An arginine on one helix of the target, a helix-turn-helix domain-containing protein from Burkholderia, hydrogen bonds to the backbone of both chains of the starting antibody Fv. All structures and binding effects described here, however plausible, are computed predictions rather than measurements.

Target sequence: MEAPFFERTPSERVRVAATWIAANIERHITIAQAATVAAMSERSFARHFSRTFGMPPVDYIARTRLMRARYLLASTELSIKSVARHSGFGSGEHLARTFRRMLGQSPTEYRRRATTEKVAETC

Starting Fv: VH: EVQLVQSGAEVKKPGESLKISCKGSGYTFTSYWIGWVRQMPGKGLEWMGIINPGDSDTRYSPSFQGQVTISADKSITTAYLQWSSLKASDTAMYYCARSHFFFYFDYWGQGTLVTVSS VL: DIVMTQTPLSSPVTLGQPASISCRSSYSFVAFFLAGFVSWLQQRPGQPPRLLIYDVSNRASGVPDRFSGSGAGTDFTLKISRVEAEDVGVYYCMQSAGMPYTFGGGTKVEIK

The predicted pose of the binder on its target:
């Protein structure tokens, strides 16, 4: 029996899970874990998450990982392998596949463009 | 240089159909998403939706779902915004913009003014 | 929907003086890199919007260094260190963390 009296709306609970996803983005994340953080079943979580964010949780995780990878590529000199590990992709190959599929370019090309633009701006 | 060039201004009557275009150049068209943004006269910006021209994956704002059709023809590097039946309330400036997979819009078209009046 | 609330609505500024524009989000961007879903646009009179700041604080290509962005959590700021005549226009914050993507209501910068 659930106790109904601690006052978070489904939308607020889903937002707590999104924060947890970001804090744990380097690690393996399951939808079951995120749903538990939101105190929901997986089905309820997926429904409320999609209403709140306009996308399924899996897409949100992928976008969050890409955001961290983009940050690391632009602001550090970490190897592609290291960027992948610190962004939760596990391998450089997986990072490259996801980058190509979602951003239409390789991680190396993205870094090259970001570095070239910054150098051009300072000169 | 990256450019998004939109089709010219349109003057239409309620009930007519319309398809406006956004032609991208200076970059690999299928490597970026294209979004559409409405600006009603004297008002702010409203996101309408976004398309990946590579596979036609299309996402709509709930406010515009079923109201417009977003499409792309990658062979001529062009995205489209289309109404089957215009309303006077569709009178606005419409912009296309290039996006890195929903992160931000880095280049914008010049806009297409659509005027719908009797 | 994630609401982006901009203040002020209008910012009349003397040439050469600073301007500061605030944007408050109904969604908290607790982890720093999540703030990268926040960007700023400039719309000069009669022109399309242009990207000014992406990833909270990164200036887009060709944007002068008098523009700076900052923020975390729910509060984001665009600053213009010395307003020039060409800076007249409307400024919008934008979030892409959740759909629908939403813009702030805009801040009109004008010369007094």
């Amino acid at each position: 029996m659930e106790a109904p009296f601690f006052e978070r709306t489904p939308s607020e609970r889903v937002r707590v899970a999104a924060t947890w996803i970001a804090a744990n983005i380097e690690r393996h994340i399951t939808i079951a874990q995120a749903a538990t953080v939101a105190a929901m079943s997986e089905r309820s979580f997926a429904r409320h998450f999609s209403r709140t964010f306009g996308m399924p949780p899996v897409d949100y995780i992928a976008r969050t990982r890409l955001m961290r990878a983009r940050y690391l590529l632009a602001s550090t000199e970490l190897s592609i392998k290291s960027v992948a590990r610190h962004s939760g992709f596990g391998s450089g190959e997986h990072l490259a596949r996801t980058f190509r599929r979602m951003l239409g370019q390789s991680p190396t090309e993205y870094r090259r463009r970001a570095t070239t633009e910054k150098v051009a701006e300072t000169c | 240089e990256v450019q998004l060039v939109q089709s010219g201004a349109e003057v239409k009557k309620p009930g007519e159909s319309l398809k406006i275009s956004c032609k991208g150049s200076g970059y690999t068209f299928t490597s970026y998403w294209i979004g559409w943004v409405r600006q009603m006269p004297g008002k702010g910006l409203e996101w309408m939706g976004i398309i990946n021209p590579g596979d036609s994956d299309t996402r709509y704002s709930p406010s515009f779902q079923g109201q417009v059709t977003i499409s792309a023809d990658k062979s001529i590097t062009t995205a489209y915004l289309q109404w089957s039946s215009l309303k006077a309330s569709d009178t606005a400036m419409y912009y296309c913009a290039r996006s890195h997979f929903f992160f931000y819009f880095d280049y914008w078209g010049q806009g297409t003014l659509v005027t719908v009046s009797s | 929907d994630i609401v982006m609330t901009q203040t002020p609505l209008s910012s009349p500024v003397t040439l050469g003086q600073p301007a500061s524009i605030s944007c408050r989000s109904s969604y908290s961007f607790v982890a720093f890199f999540l703030a990268g879903f926040v960007s700023w646009l400039q719309q000069r009179p009669g022109q399309p919007p242009r990207l000014l700041i992406y990833d909270v604080s990164n200036r887009a290509s060709g944007v002068p260094d008098r523009f700076s962005g900052s923020g975390a959590g729910t509060d984001f700021t665009l600053k213009i260190s010395r307003v020039e005549a060409e800076d007249v226009g409307v400024y919008y914050c934008m979030q892409s963390a959740g759909m629908p993507y939403t813009f702030g209501g805009g801040t009109k910068v004008e010369i007094k």

That arginine is Arg63. Target residues carry no prefix, while H: and L: mark the antibody's heavy and light chains, each numbered sequentially. Every trial mutates the working design, the best so far, and is compared with it.

## Trial 1

Q: In CDR-H3, H:Phe102 packs against Arg63 and hydrogen bonds to it through the backbone. What does H:F102Q do?

A: The variant comes out ahead in the prediction and becomes the working design. Glutamine keeps the backbone bond, so the ring appears dispensable beside this charged residue.

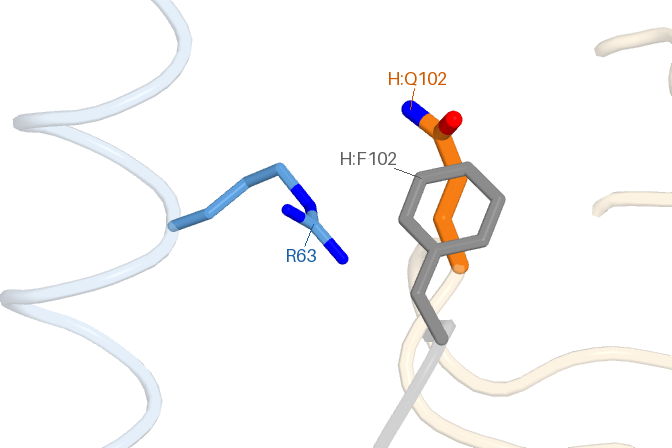
H:F102Q beside Arg63, with the old side chain gray, the new one orange and the target residue blue. Here and below, any dashes link polar atoms that lie close in one sampled model; only those that persist from model to model count as bonds in the text.

## Trial 2

Q: L:Tyr101 in CDR-L3 only grazes Arg63. How does L:Y101G fare?

A: It ranks lower and is dropped. The complex cannot be modelled reliably, perhaps because tyrosine supports the neighbouring loops in a way flexible glycine cannot.

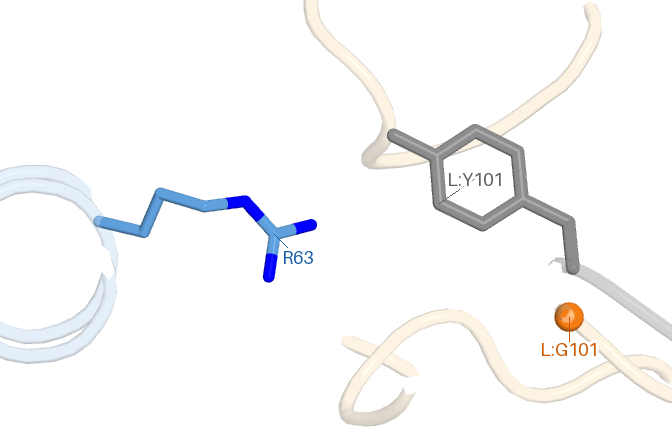
L:Y101G with the target's Arg63.

## Trial 3

Q: The framework residue L:Tyr54 brushes Arg70, Tyr110 and Glu117. What follows from L:Y54K?

A: The result is a poorer predicted binder, with no dependable placement on the target. A positive charge near Arg70 may be unwelcome, and tyrosine stays.

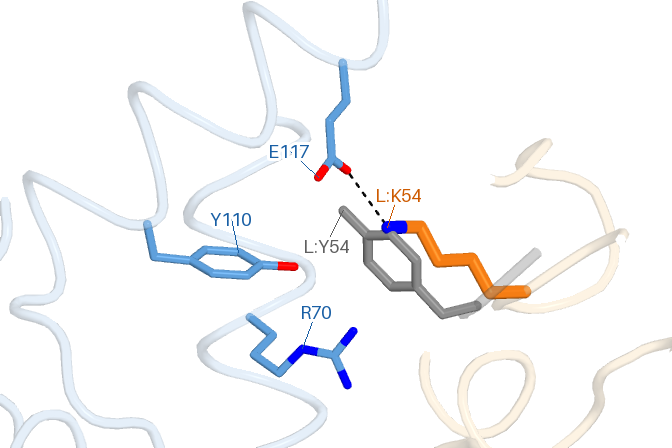
L:Y54K with Arg70, Tyr110 and Glu117.

## Trial 4

Q: H:Phe103 in CDR-H3 lies against Arg63, Leu66, Met67 and Arg70. What happens with the smaller side chain of H:F103T?

A: The modelled interface improves greatly, and the mutation is kept. Threonine packs only against Met67. Meanwhile H:Phe101 trades Arg63 for Met67, L:Ile2 reaches Phe53 and L:Tyr27 reaches Ala18, although H:Arg59 loses its salt bridge to Asp59. Removing the bulky ring probably lets the Fv settle more comfortably.

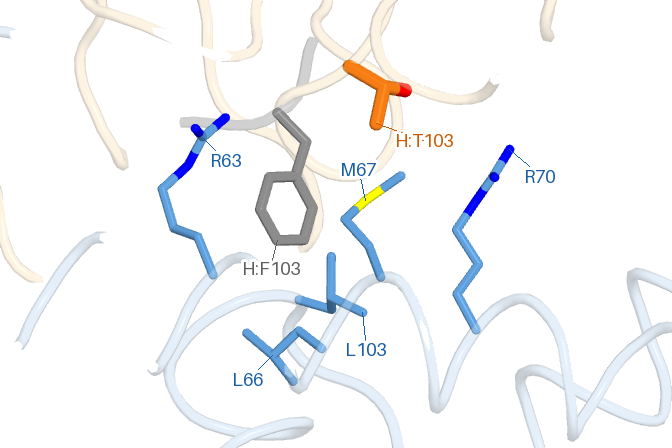
H:F103T with Arg63, Leu66, Met67, Arg70 and Leu103.

## Trial 5

Q: H:Thr103 now rests on Met67. What if H:T103G removes the side chain altogether?

A: The variant falls far behind in the prediction, so threonine remains. Glycine makes no lasting target contact, and the Fv sits differently. The position seems to need some side chain, though less than a phenyl ring.

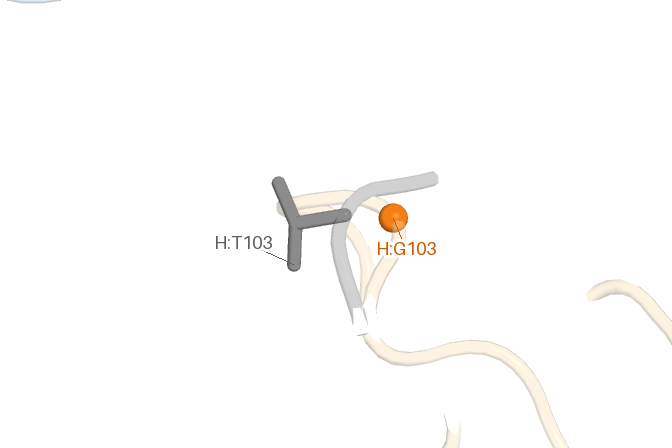
H:T103G, with the old binder laid onto the new pose.

## Trial 6

Q: In CDR-L1, L:Tyr27 contacts Arg15, Ala18 and Phe53 and hydrogen bonds to Tyr60, while L:Ala31 touches Ala22. How do L:Y27E and L:A31Y fare together?

A: They rank much lower and are discarded, with no trustworthy pose emerging. Lost aromatic packing or crowding near Ala22 could be responsible.

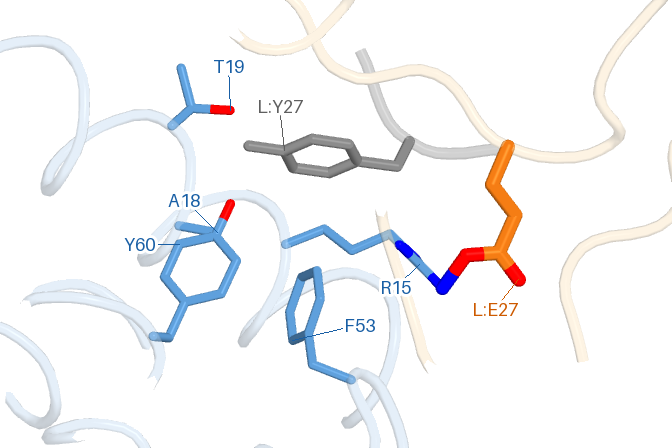
L:Y27E with Arg15, Ala18, Phe53 and Tyr60.

## Trial 7

Q: H:Thr103 touches Met67, and L:Phe37 of CDR-L1 covers Arg63 and Met67. What comes of H:T103M with L:F37T?

A: This is a much poorer predicted binder and is set aside. Its placement is uncertain. Methionine may restore too much bulk, or threonine may leave a gap where the ring was.

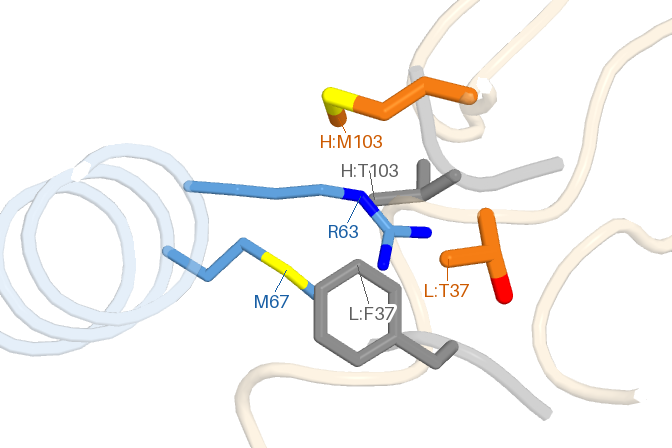
L:F37T and H:T103M with Arg63 and Met67.

## Trial 8

Q: L:Val30 in CDR-L1 sits against Thr19, while L:Arg59 in CDR-L2 has no consistent target partner. What do L:V30I and L:R59Y do?

A: The modelled interface deteriorates sharply, and neither is kept. Isoleucine still meets Thr19 and tyrosine skims Glu121, but L:Ile2 leaves Phe53 and L:Met99 loses a backbone bond to Gly54. These modest changes do not fully explain the drop.

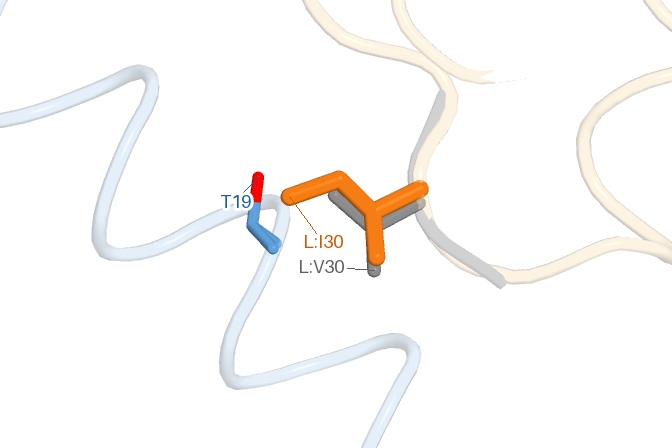
L:V30I beside Thr19.

## Trial 9

Q: In CDR-L1, L:Phe32 leans on Tyr71, and L:Phe33 nestles among Ala22, Ile25, Thr64, Met67, Arg68 and Tyr71. What is the effect of L:F32P plus L:F33Y?

A: The modelled interaction gets stronger, and both join the working design. Both positions keep their packing, and tyrosine adds a hydrogen bond to Ala22's backbone. H:His100 gains Tyr110, while L:Tyr27 leaves Arg15 and Ala18, and L:Ala31 leaves Ala22. The new bond may help, as may a loop stiffened by proline, but their effects cannot be separated.

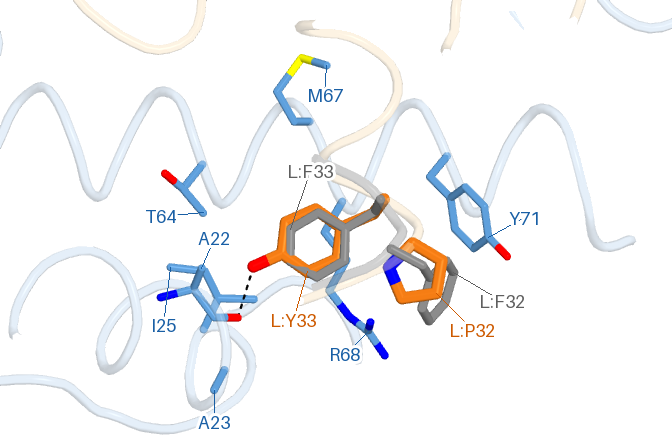
L:F32P and L:F33Y with Ala22, Ile25, Thr64, Met67, Arg68 and Tyr71.

## Trial 10

Q: H:Phe101 in CDR-H3 contacts Leu66, Met67, Met102 and Leu103, while L:Tyr27 still holds Phe53 and Tyr60. Where do H:F101V and L:Y27S leave the design?

A: It ranks far lower, so both rings stay. No convincing pose is found, plausibly because the shorter side chains cannot reach one or both patches.

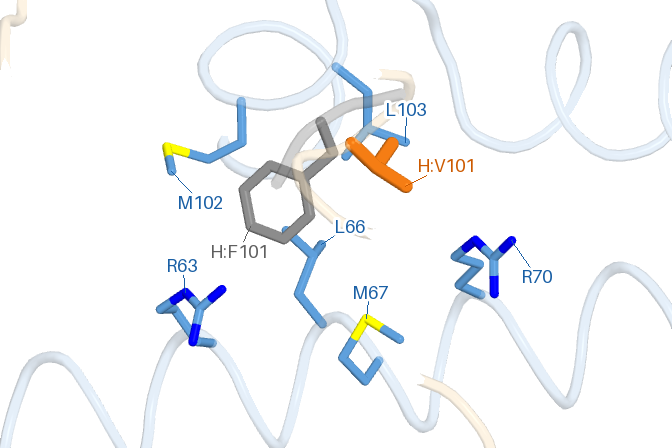
H:F101V laid onto the earlier design's pose, with Leu66, Met67, Met102 and Leu103.

## Trial 11

Q: L:Met99 in CDR-L3 makes backbone-to-backbone hydrogen bonds with Phe53 and Gly54 and packs against Gly54. What does L:M99Y change?

A: The prediction is about level, and methionine is retained. Tyrosine keeps the Phe53 bond and covers Gly54 and Met55. Elsewhere, contact with Ala18 returns, while packing against Tyr110 and Thr19 and a bond from H:Gln102 to Arg63 disappear. Gains and losses may cancel.

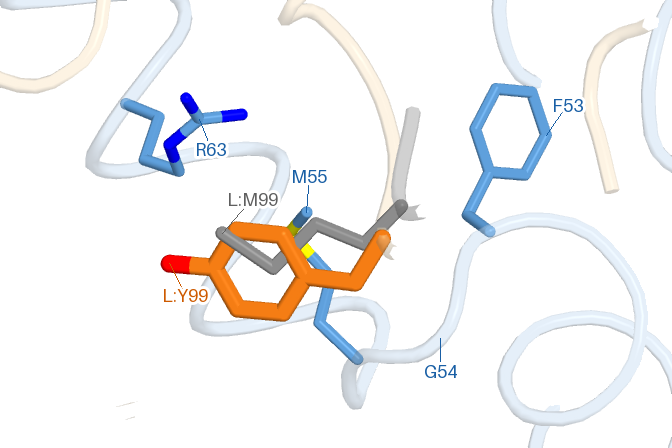
L:M99Y with Phe53, Gly54, Met55 and Arg63.

## Trial 12

Q: L:Gly98 in CDR-L3 lies just within reach of Phe53 and Met55. How does L:G98L perform?

A: The modelled interaction gets much weaker, and glycine stays. Leucine meets Phe53 and Tyr60, but the Fv shifts. Although the Asp59 salt bridge returns, the heavy chain loses Tyr110 and its bonds to the backbone of Arg101 and Met102. The added bulk probably displaces it.

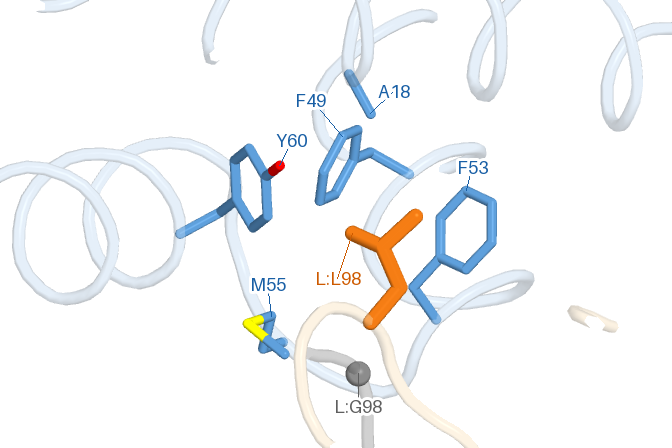
L:G98L with Phe53, Met55 and Tyr60.

## Trial 13

Q: L:Asp55 in CDR-L2 forms a salt bridge with Arg70, and the backbone of L:Ala97 in CDR-L3 bonds to Arg63. What about L:D55Y with L:A97M?

A: The pair comes out far behind in the prediction and is dropped. Tyrosine packs against Arg70 without pairing charges, while methionine keeps the backbone bond and reaches Tyr60. The heavy chain regains Asp59 but loses Tyr110 and hydrogen bonds to Arg101 and Arg63. The missing Arg70 salt bridge is one plausible cause.

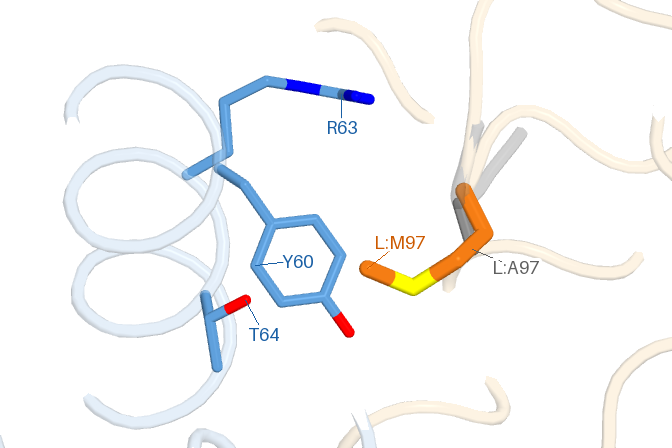
L:A97M with Tyr60, Arg63 and Thr64.

## Trial 14

Q: L:Phe37 spans Arg63 and Met67. How does L:F37L, still hydrophobic, compare?

A: It ranks much lower and is not adopted. Leucine touches only Met67, and contacts with Tyr110 and Tyr71 vanish elsewhere. A flat aromatic face likely suits the arginine better than a branched chain does.

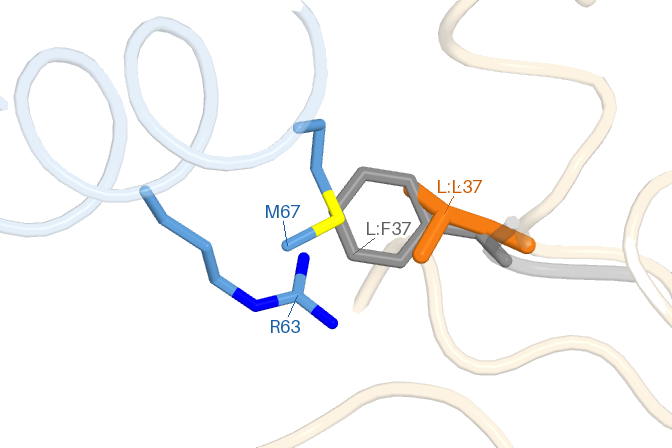
L:F37L with Arg63 and Met67.

## Trial 15

Q: L:Asp55 pairs with Arg70. What happens when L:D55E lengthens it by one carbon?

A: The variant is a far poorer predicted binder, so aspartate remains. The salt bridge survives, and L:Tyr33 loses Ile25. Spacing may matter, but the contacts do not explain so large an effect.

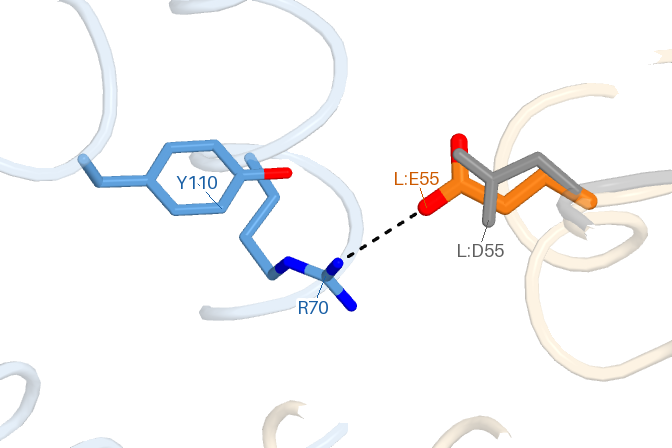
L:D55E with Arg70 and Tyr110.

## Trial 16

Q: L:Tyr33 bonds to Ala22 within its pocket, and L:Phe37 lies over Arg63 and Met67. What do L:Y33L and L:F37M bring?

A: The modelled interface deteriorates markedly, and the working design stands. No reliable pose results. Both replacements are hydrophobic, which suggests that ring shape or the tyrosine hydroxyl also matters.

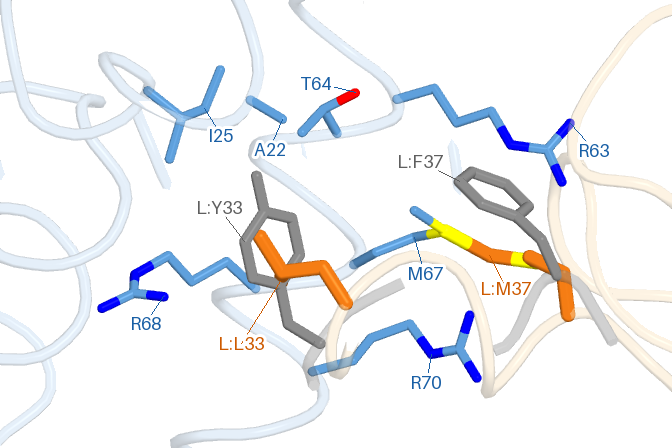
L:Y33L and L:F37M with Ala22, Ile25, Arg63 and Met67.

## Trial 17

Q: L:Tyr33 fills the pocket between Ala22 and Tyr71, while L:Tyr101 lightly touches Arg63. How does L:Y33V with L:Y101K turn out?

A: It ranks far lower and is discarded. The Fv cannot be placed with confidence. Valine may underfill the pocket, and lysine may be repelled by Arg63 or fail to support the loops.

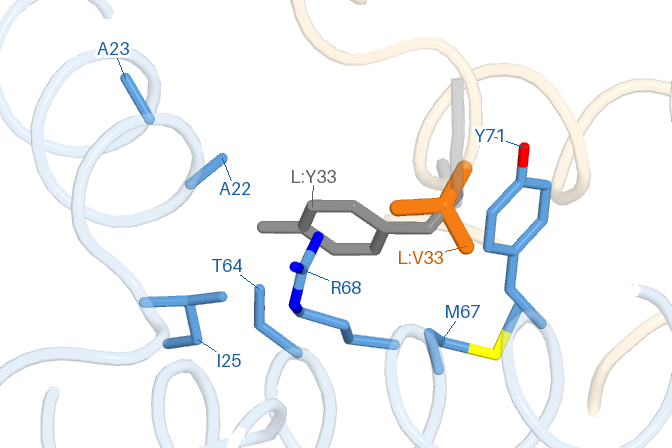
L:Y33V laid onto the earlier design's pose, with Ala22, Ile25, Met67 and Tyr71.

## The resulting design

The best design carries H:F102Q, H:F103T, L:F32P and L:F33Y. It is a far better predicted binder than the start, and its interface is modelled with confidence.

Final Fv: VH: EVQLVQSGAEVKKPGESLKISCKGSGYTFTSYWIGWVRQMPGKGLEWMGIINPGDSDTRYSPSFQGQVTISADKSITTAYLQWSSLKASDTAMYYCARSHFQTYFDYWGQGTLVTVSS VL: DIVMTQTPLSSPVTLGQPASISCRSSYSFVAPYLAGFVSWLQQRPGQPPRLLIYDVSNRASGVPDRFSGSGAGTDFTLKISRVEAEDVGVYYCMQSAGMPYTFGGGTKVEIK

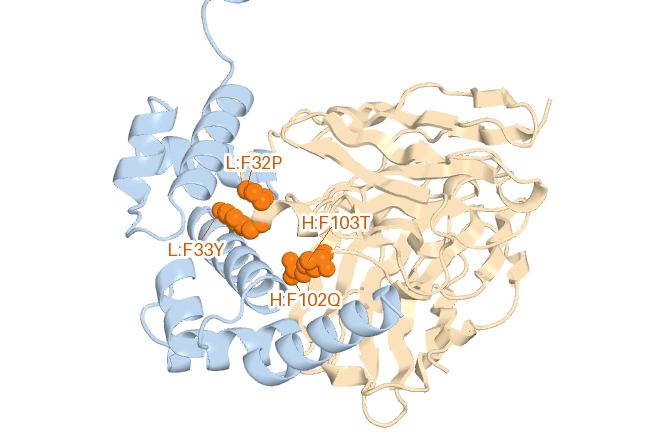
The final complex, with the target pale blue, the binder pale orange and side chains that differ from the start as orange spheres.

The predictions favor surrounding Arg63 with hydrogen bonds, from H:Gln102 and the backbones of L:Ser96 and L:Ala97, with the ring of L:Phe37 alongside. Over Met67 they favor the compact H:Thr103 above either phenylalanine or glycine, and opposite Arg70 the short acid L:Asp55.

Aromatic residues appear preferred at three more places, though the evidence comes from paired mutations: H:Phe101 on the hydrophobic patch around Leu66 and Met102, L:Tyr27 against Phe53 and Tyr60, and L:Tyr33, next to L:Pro32, in the pocket by Ala22. L:Met99, which bonds through its backbone, tolerates tyrosine.

The predictions disfavor bulk at L:Gly98, a longer acid at L:Asp55, leucine for L:Phe37, lysine for L:Tyr54 and glycine for L:Tyr101, even though those two tyrosines hardly touch the target.